Design review of a minibinder against ribosomal protein uL16

The target is large ribosomal subunit protein uL16: MLLQPKRTKFRKMHKGRNRGTKVNDNISFGQFALKAISRGRLKSCQIEAARRAISRAIKRQGKIWIRVFPDKPITKKPLEVRMGKGKGNVEYWVALIQPGKILYEINGVPKELAYNAFKLGASKLPVKTTLIGR

The starting binder is: SEYMEKMKAYIEQMFKKEGIGLDPDFILEMVKNAVMLRIDDEDDRKEMLDFAEEKYEEYKAQQ

Folding the sequences together gives this model.
């Protein structure tokens, strides 16, 4: 996005097709979803904590789907060989979240319960969210 | 196929655990969702789900 080289405007450079990349996320599994409306990073522990909070709130009713993956490793040091100096070790993993990304889905619960469950789950996350339905 | 190889590498990374710190059952749940979202072909899905189960069991055996 922001690191557009000056060369891109020296030519009538047309943006490539955005087919094959999902820009808008849609509900795929359940009837209700928790959607991010702000940008951020979710640590793997935050993803797990939110999932647990949602699961507890719906108490064996329905089913939960996690739509986010913490696939970006965060390290403190370059990838050098470790010599007792803490270099090159992955400290934690994050999922990069853009606004519009669906974070969780649920099914098999009434809307009021879904809202309460997602509210509790969202309290564990560092991004602003909203409930959507289909 | 190139996307199948990339997906397998991704699954292996999720189960090779320096730094991830998640419950293996939780990891398996996430991986299965990713397979269903990213792969449309049923045969490819089955292959990838079986691969994920294999890596899950290998990881559990190391614990």
């Amino acid at each position: 996005m922001l690191l557009q080289p000056k060369r891109t405007k020296f030519r009538k450079m047309h943006k490539g097709r955005n087919r094959g990349t999902k820009v808008n996320d849609n509900i795929s599994f359940g009837q209700f979803a928790l959607k991010a409306i702000s940008r951020g990073r979710l640590k793997s522990c935050q993803i797990e904590a939110a999932r647990r909070a949602i699961s507890r709130a719906i108490k064996r009713q329905g089913k939960i789907w996690i739509r986010v993956f913490p696939d970006k490793p965060i390290t403190k040091k370059p990838l050098e060989v470790r010599m007792g100096k803490g270099k090159g070790n992955v400290e934690y993993w994050v999922a990069l979240i853009q606004p519009g990304k669906i974070l969780y889905e649920i099914n098999g619960v009434p809307k009021e319960l879904a809202y309460n469950a997602f509210k509790l789950g969202a309290s564990k996350l560092p991004v602003k969210t909203t409930l959507i339905g289909r | 196929s190139e996307y199948m190889e990339k997906m397998k590498a991704y699954i292996e990374q999720m189960f090779k655990k320096e730094g991830i710190g998640l419950d293996p059952d939780f990891i398996l749940e996430m991986v299965k969702n990713a397979v269903m979202l990213r792969i449309d072909d049923e045969d490819d899905r089955k292959e990838m789900l079986d691969f994920a189960e294999e890596k899950y069991e290998e990881y559990k055996a190391q614990q």

All structures here are predicted, and every change in binding is a computational judgment of those structures, not a measurement.

The first variant changes binder tyrosine 10 to leucine in helix 1, and glutamate 29 to histidine and leucine 37 to alanine in helix 2. It is predicted to bind worse than the starting design, which remains the incumbent. In the incumbent, Tyr10 rests on target Phe69 and Asp71, Glu29 forms a salt bridge with target Arg51, and Leu37 lies against target Phe29 and Arg67. The variant cannot be placed reliably, so lost charge pairing and packing are only inferred causes.

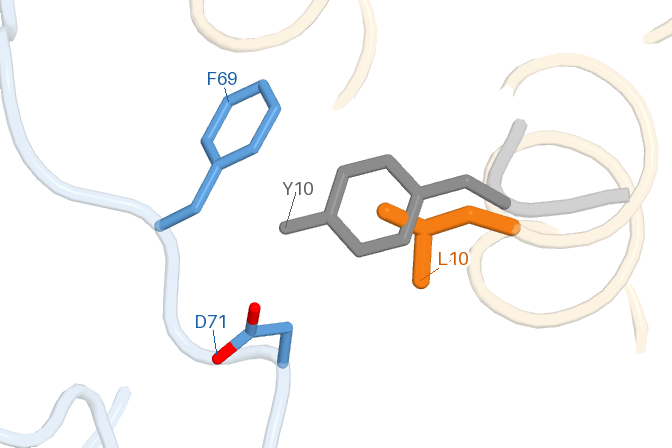
Tyrosine 10 to leucine, overlaid on the earlier pose by target Phe69 and Asp71, with the old side chain gray, the new one orange and target residues blue. Only one of the repeated predictions is pictured each time, with dashes for its possible hydrogen bonds; the text counts only contacts that most of the models share.

Changing glutamate 18 to valine and isoleucine 20 to valine in the binder's loop, with glutamate 29 to phenylalanine, also worsens predicted binding. The incumbent's Glu18 has no steady partner, while its Ile20 touches target Trp93 and makes a backbone hydrogen bond to target Ser44. The new geometry is uncertain, but valine offers less packing surface than isoleucine, and phenylalanine cannot form a salt bridge.

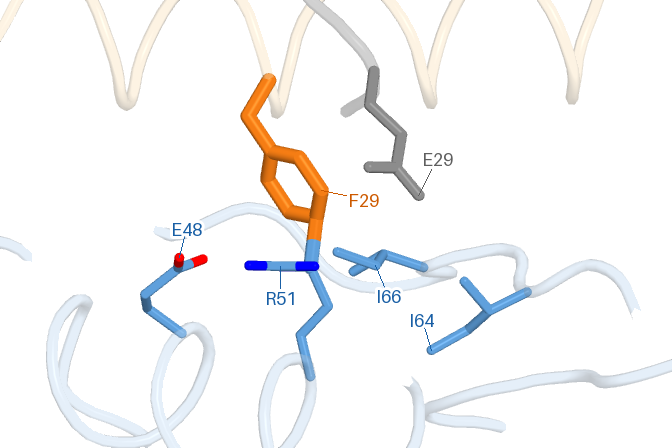
Glutamate 29 to phenylalanine, beside target Glu48, Arg51, Ile64 and Ile66.

Within binder helix 2, the next variant takes glutamate 29 to serine, valine 31 to glutamate and leucine 37 to isoleucine. The model expects it to bind worse. The incumbent's Val31 sits against target Phe69, a nonpolar ring that would poorly compensate a buried carboxylate. That may add to the cost of removing the salt bridge, though no dependable structure confirms it.

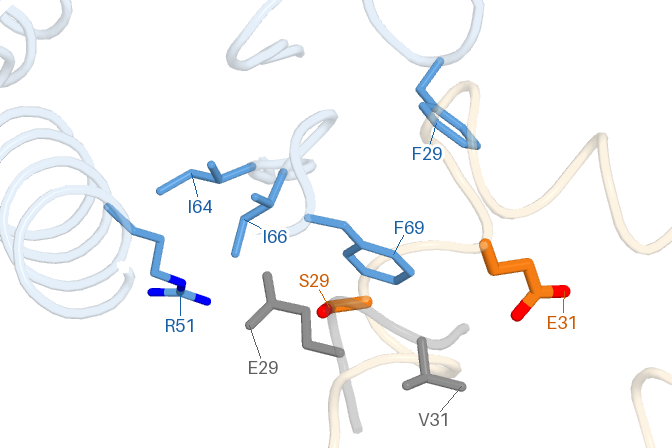
Glutamate 29 to serine and valine 31 to glutamate, overlaid near target Arg51, Ile66 and Phe69.

With glutamate 18 to tryptophan and leucine 22 to tryptophan in the loop, plus phenylalanine 26 to glutamine in helix 2, the binder is predicted to bind worse. Its original Leu22 meets target Ser44 and Glu48, and its Phe26 nestles among target Ile47, Glu48, Arg51 and Ile66. Those isoleucines and the carbon stems of the charged residues plausibly suit a ring better than an amide. The new contacts are unresolved.

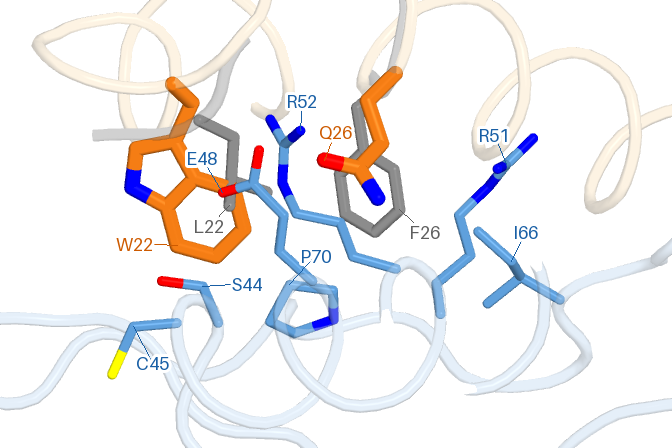
Leucine 22 to tryptophan and phenylalanine 26 to glutamine, overlaid near target Ser44, Glu48, Arg51 and Ile66.

Methionine 14 to arginine in binder helix 1 comes with phenylalanine 26 to tryptophan and glutamate 29 to histidine. Predicted binding is worse. The incumbent's Met14 only grazes target Pro70, whereas the other two positions are closely engaged. Tryptophan may be too bulky for the phenylalanine's site, but the placement is uncertain, and losing the glutamate could suffice.

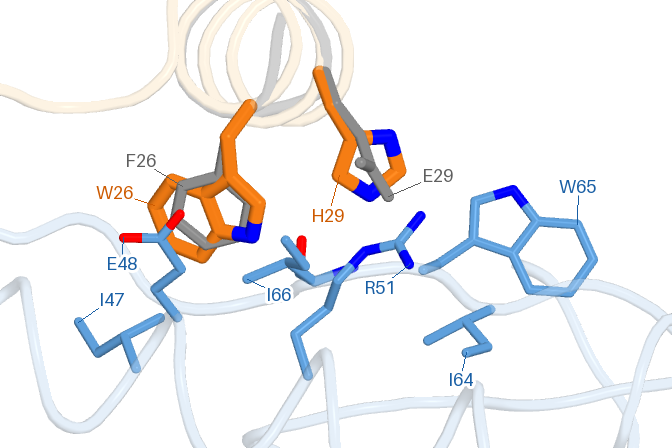
Phenylalanine 26 to tryptophan and glutamate 29 to histidine, overlaid near target Ile47, Glu48, Arg51 and Ile66.

Another helix 2 variant combines glutamate 29 to valine, methionine 30 to glutamine and leucine 37 to phenylalanine, and is predicted to bind worse. Binder Met30 ordinarily covers a hydrophobic patch formed by target Ile66, Phe69 and Pro70. Glutamine has similar reach but a polar tip, a possible mismatch that cannot be checked without a trustworthy pose.

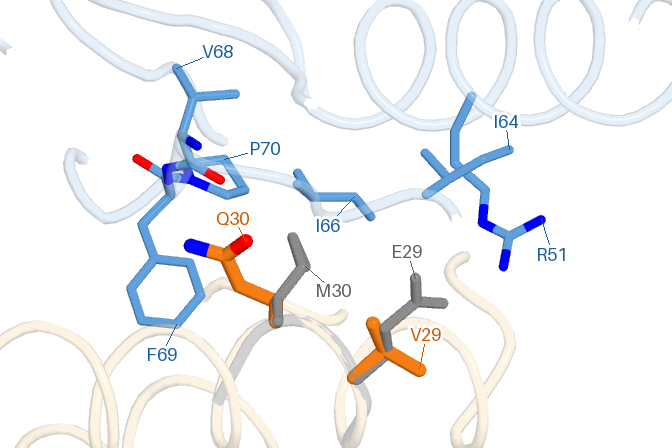
Methionine 30 to glutamine and glutamate 29 to valine, overlaid near target Arg51, Ile66, Phe69 and Pro70.

Taking binder glutamate 18 to histidine, glutamate 29 to glutamine and valine 31 to proline gives worse predicted binding. Glutamine keeps glutamate's shape without the charge that complements target Arg51. Proline lacks a backbone amide hydrogen and may distort helix 2 near target Phe69. Either could matter, and no clear bound arrangement emerges.

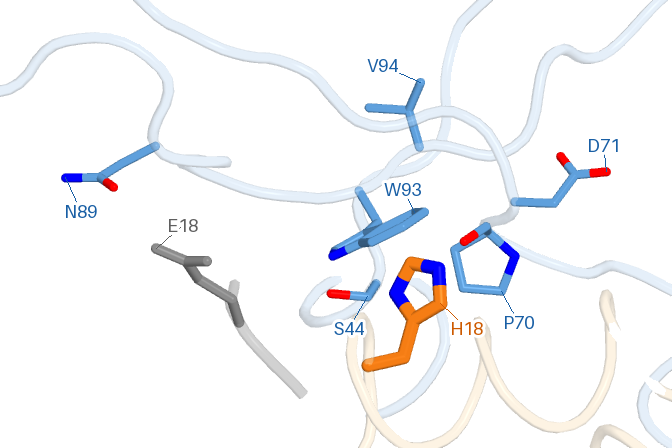
Glutamate 18 to histidine, overlaid near target Pro70, Asp71 and Trp93.

Glycine 19 to tyrosine in the binder's loop accompanies leucine 37 to tyrosine and arginine 38 to valine in helix 2. This variant is predicted to bind worse. The incumbent's Gly19 skims the target strand from Val90 to Trp93, and its Arg38 brushes target Phe69. The new rings might crowd that strand and the surface around target Phe29, although their actual positions are unclear.

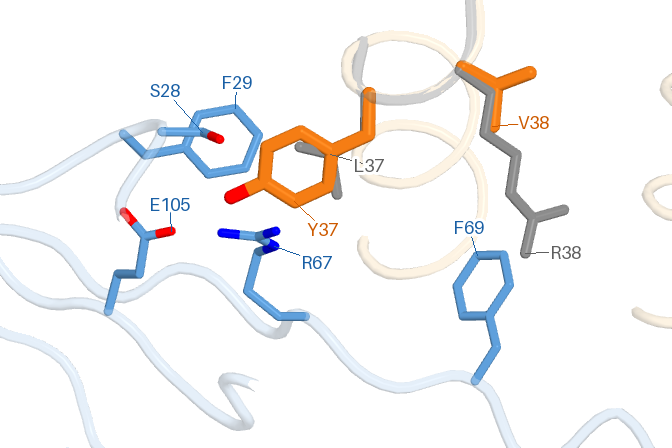
Leucine 37 to tyrosine and arginine 38 to valine, overlaid near target Phe29, Arg67 and Phe69.

Next come aspartate 23 to glutamine in the binder's loop, and asparagine 33 to glutamine and methionine 36 to valine in helix 2. Predicted binding is about the same, and the incumbent stays. Its Asp23 lightly touches target Glu48 and Arg52, its Asn33 hydrogen-bonds to the backbone of target Ile66, and its Met36 leans on target Phe29. Keeping an amide at 33 and a hydrophobic group at 36 may help, but the variant has no reliable pose to explain the tie.

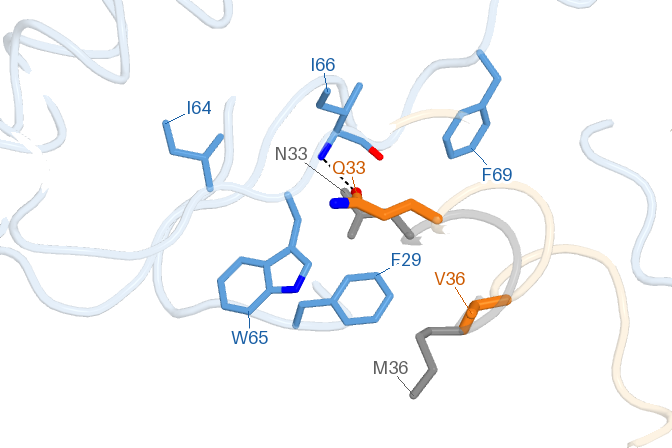
Asparagine 33 to glutamine and methionine 36 to valine, beside target Phe29, Trp65 and Ile66.

With isoleucine 20 to leucine, aspartate 23 to glutamate and methionine 36 to glutamate, the binder is predicted to bind far better. All three substitutions pass into the new incumbent. Their partners stay the same: target Ser44 and Trp93 for Leu20, target Phe29 for Glu36 and, faintly, target Glu48 and Arg52 for Glu23. The binder shifts, however, and its unchanged loop residue Lys17 gains a salt bridge with target Asp71 and a hydrogen bond to the backbone of target Pro70. These bonds probably contribute to the gain, but no single substitution can be credited.

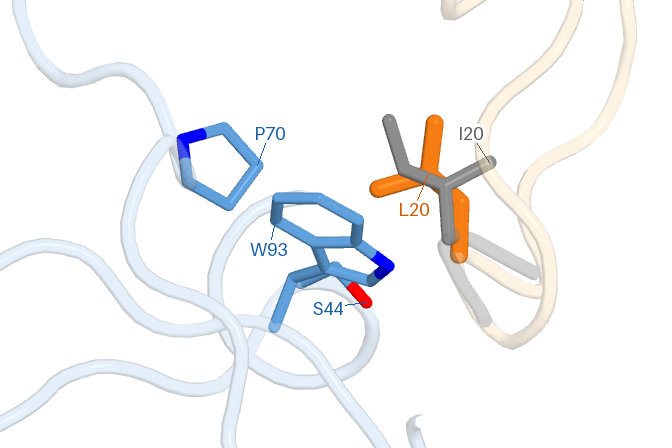
Isoleucine 20 to leucine, beside target Ser44, Pro70 and Trp93.

On this incumbent, tyrosine 3 to alanine and tyrosine 10 to arginine in helix 1 join glutamate 29 to aspartate. The result is predicted to bind far worse. Binder position 3 loses contact with target Lys9, while Arg10 hydrogen-bonds to the backbone of target Asp71, the tyrosine's former partner, and reaches target Trp93. The binder's Asp29 gives up target Arg51 and Ile66 and merely grazes target Ile64, suggesting that length matters as well as charge. The pose moves, and binder Lys17 loses its bonds. Fresh packing by binder Gln13, Met14 and Val31 apparently cannot compensate.

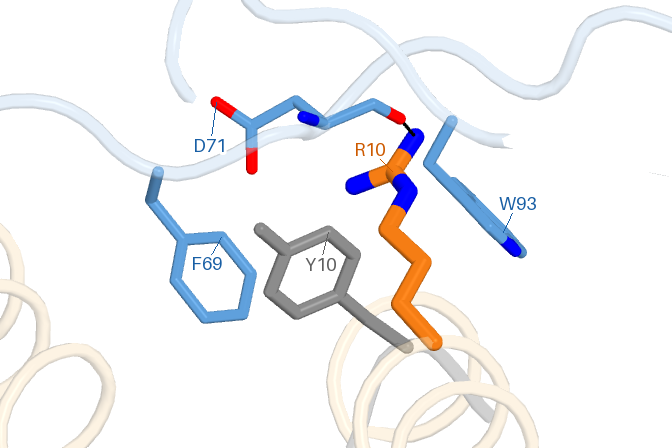
Tyrosine 10 to arginine near target Phe69, Asp71 and Trp93, with the old binder overlaid on the new pose.

Changing binder lysine 17 to valine, phenylalanine 26 to arginine and methionine 30 to valine makes predicted binding far worse. The placement is doubtful, but chemistry suggests reasons. Valine cannot reproduce the lysine's bonds to target Pro70 and Asp71, arginine would bring positive charge near target Arg51, and a shorter residue 30 would cover less of the patch around target Phe69.

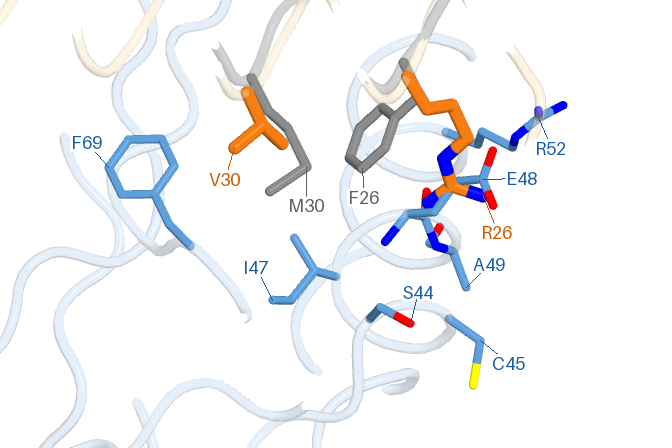
Phenylalanine 26 to arginine and methionine 30 to valine, overlaid near target Ile47, Glu48, Arg52 and Phe69.

A variant carrying leucine 20 to glycine, glutamate 29 to aspartate and, in the loop after helix 2, aspartate 40 to glutamate is predicted to bind far worse. The incumbent's Asp40 hardly reaches target Lys6, so the other substitutions seem likelier causes. Glycine removes the side chain resting on target Trp93, and aspartate may again fall short of target Arg51. The modelled complex is too uncertain to say more.

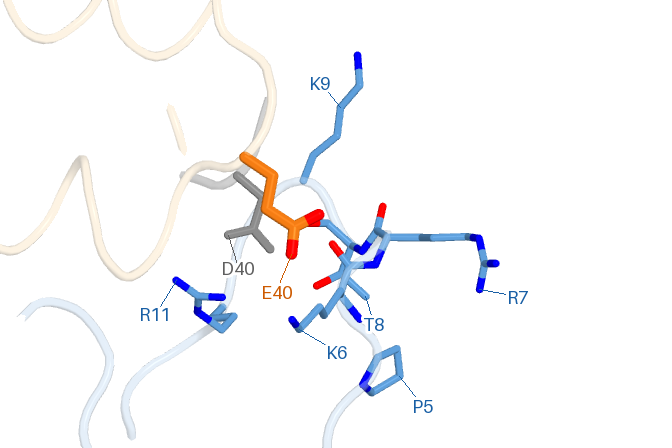
Aspartate 40 to glutamate, overlaid near target Lys6, Arg7 and Lys9.

Binder tyrosine 3 to glutamine, glutamate 23 to glutamine and glutamate 36 to leucine are tried together. This variant is predicted to bind better and becomes the incumbent. Its Gln3 drops the tyrosine's contact with target Lys9, its Gln23 still brushes target Glu48 and Arg52, and its Leu36 keeps the contact with target Phe29. Leucine plausibly suits that aromatic ring better than glutamate does. Yet glutamate replaced methionine here during a large predicted gain, so a hydrophobic residue does not appear essential.

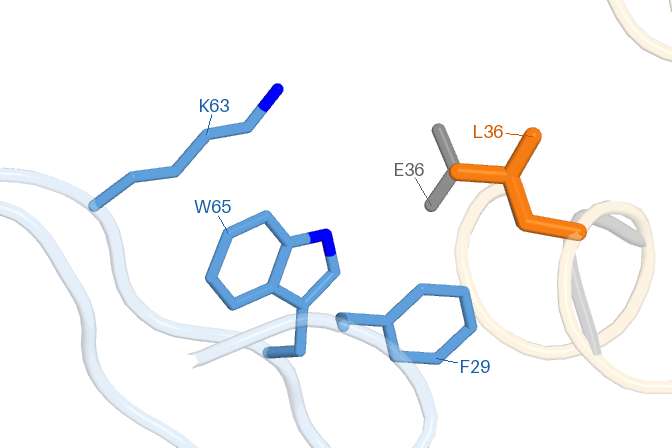
Glutamate 36 to leucine, beside target Phe29, Lys63 and Trp65.

Glutamate 18 to tyrosine in the binder's loop, with alanine 34 to tyrosine and leucine 37 to glutamine in helix 2, leaves predicted binding far worse. The incumbent's Glu18 now makes a backbone hydrogen bond to target Trp93, which tyrosine could in principle retain. Its Ala34 fits against target Phe69, where a large ring may clash, and its Leu37 spans target Phe29, Arg67 and Phe69, where an amide may pack poorly. Both ideas lack a settled structure to support them.

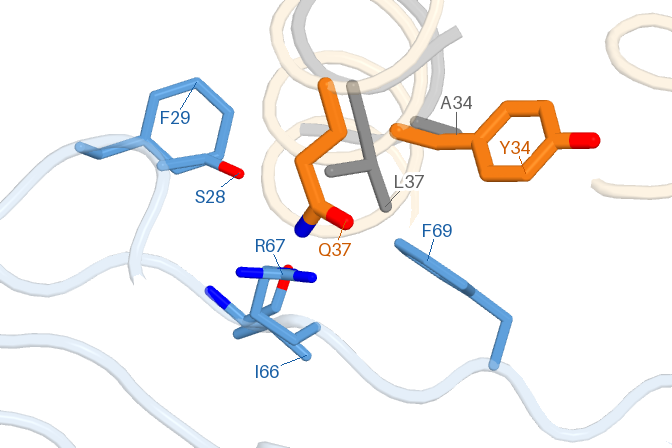
Leucine 37 to glutamine and alanine 34 to tyrosine, overlaid near target Phe29, Arg67 and Phe69.

With methionine 14 to glycine, lysine 17 to arginine and asparagine 33 to aspartate, the binder is predicted to bind far worse. Its Arg17 touches target Asp71 and Trp93 but makes neither the lysine's salt bridge nor its hydrogen bond. Its Asp33 still meets target Trp65 and bonds to the backbone of target Ile66, but loses packing against target Ile66 and Phe69. Binder position 14 trades a glancing contact with target Asp71 for one with target Phe69. Binder Tyr10 and Ala34 also disengage, and glycine may loosen helix 1, so the damage seems widely spread.

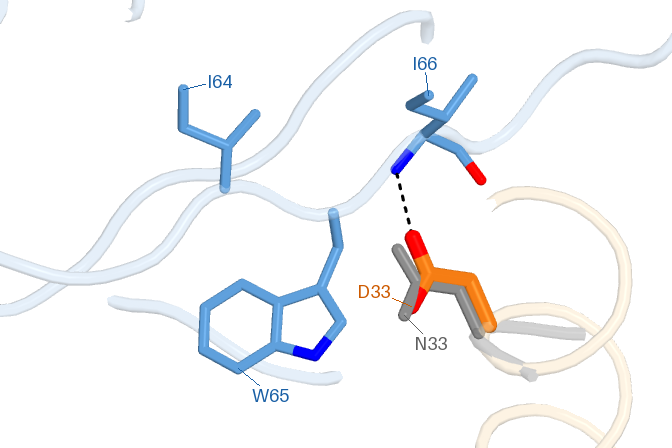
Asparagine 33 to aspartate near target Ile64, Trp65 and Ile66, with the old binder overlaid on the new pose.

The best design overall carries tyrosine 3 to glutamine, isoleucine 20 to leucine, aspartate 23 to glutamine and methionine 36 to leucine. It is predicted to bind far better than the start, with a confidently modelled interface.

Its sequence is: SEQMEKMKAYIEQMFKKEGLGLQPDFILEMVKNAVLLRIDDEDDRKEMLDFAEEKYEEYKAQQ

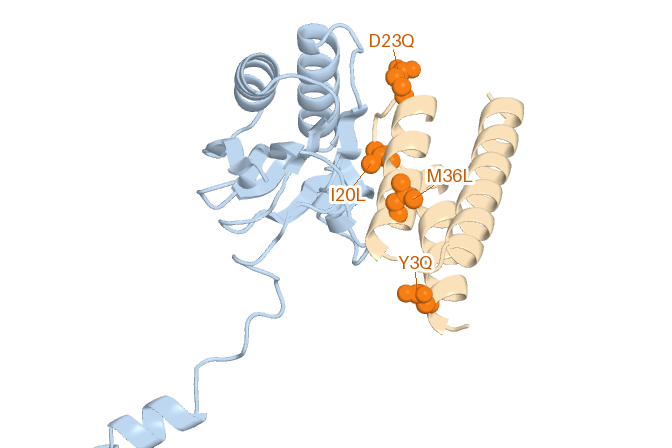
The final complex, with the target pale blue, the binder pale orange and side chains that differ from the start as orange spheres.

The predictions favor a binder helix that lays hydrophobic side chains across target Ile47, Ile66, Phe69, Pro70 and Phe29: phenylalanine at 26, methionine at 30, a small alanine at 34 and leucines at 36 and 37. Binder Leu20 and Leu22 extend this packing to target Trp93, Ser44 and Glu48, supported by backbone hydrogen bonds from binder positions 18 and 20. The favored polar pairings are binder Glu29 with target Arg51, binder Lys17 and Tyr10 with target Asp71, and binder Asn33 with the backbone of target Ile66.

Binder positions 3, 23 and 36 appear the most adaptable. The predictions disfavor variants with polar replacements at 26, 30 or 37, bulk at 19 or 34, or proline or glycine introduced into the helices. Every variant replacing binder Glu29 or Lys17 is predicted to bind worse, even when the charge is kept. Because substitutions always come in groups here, each single-position preference remains an inference.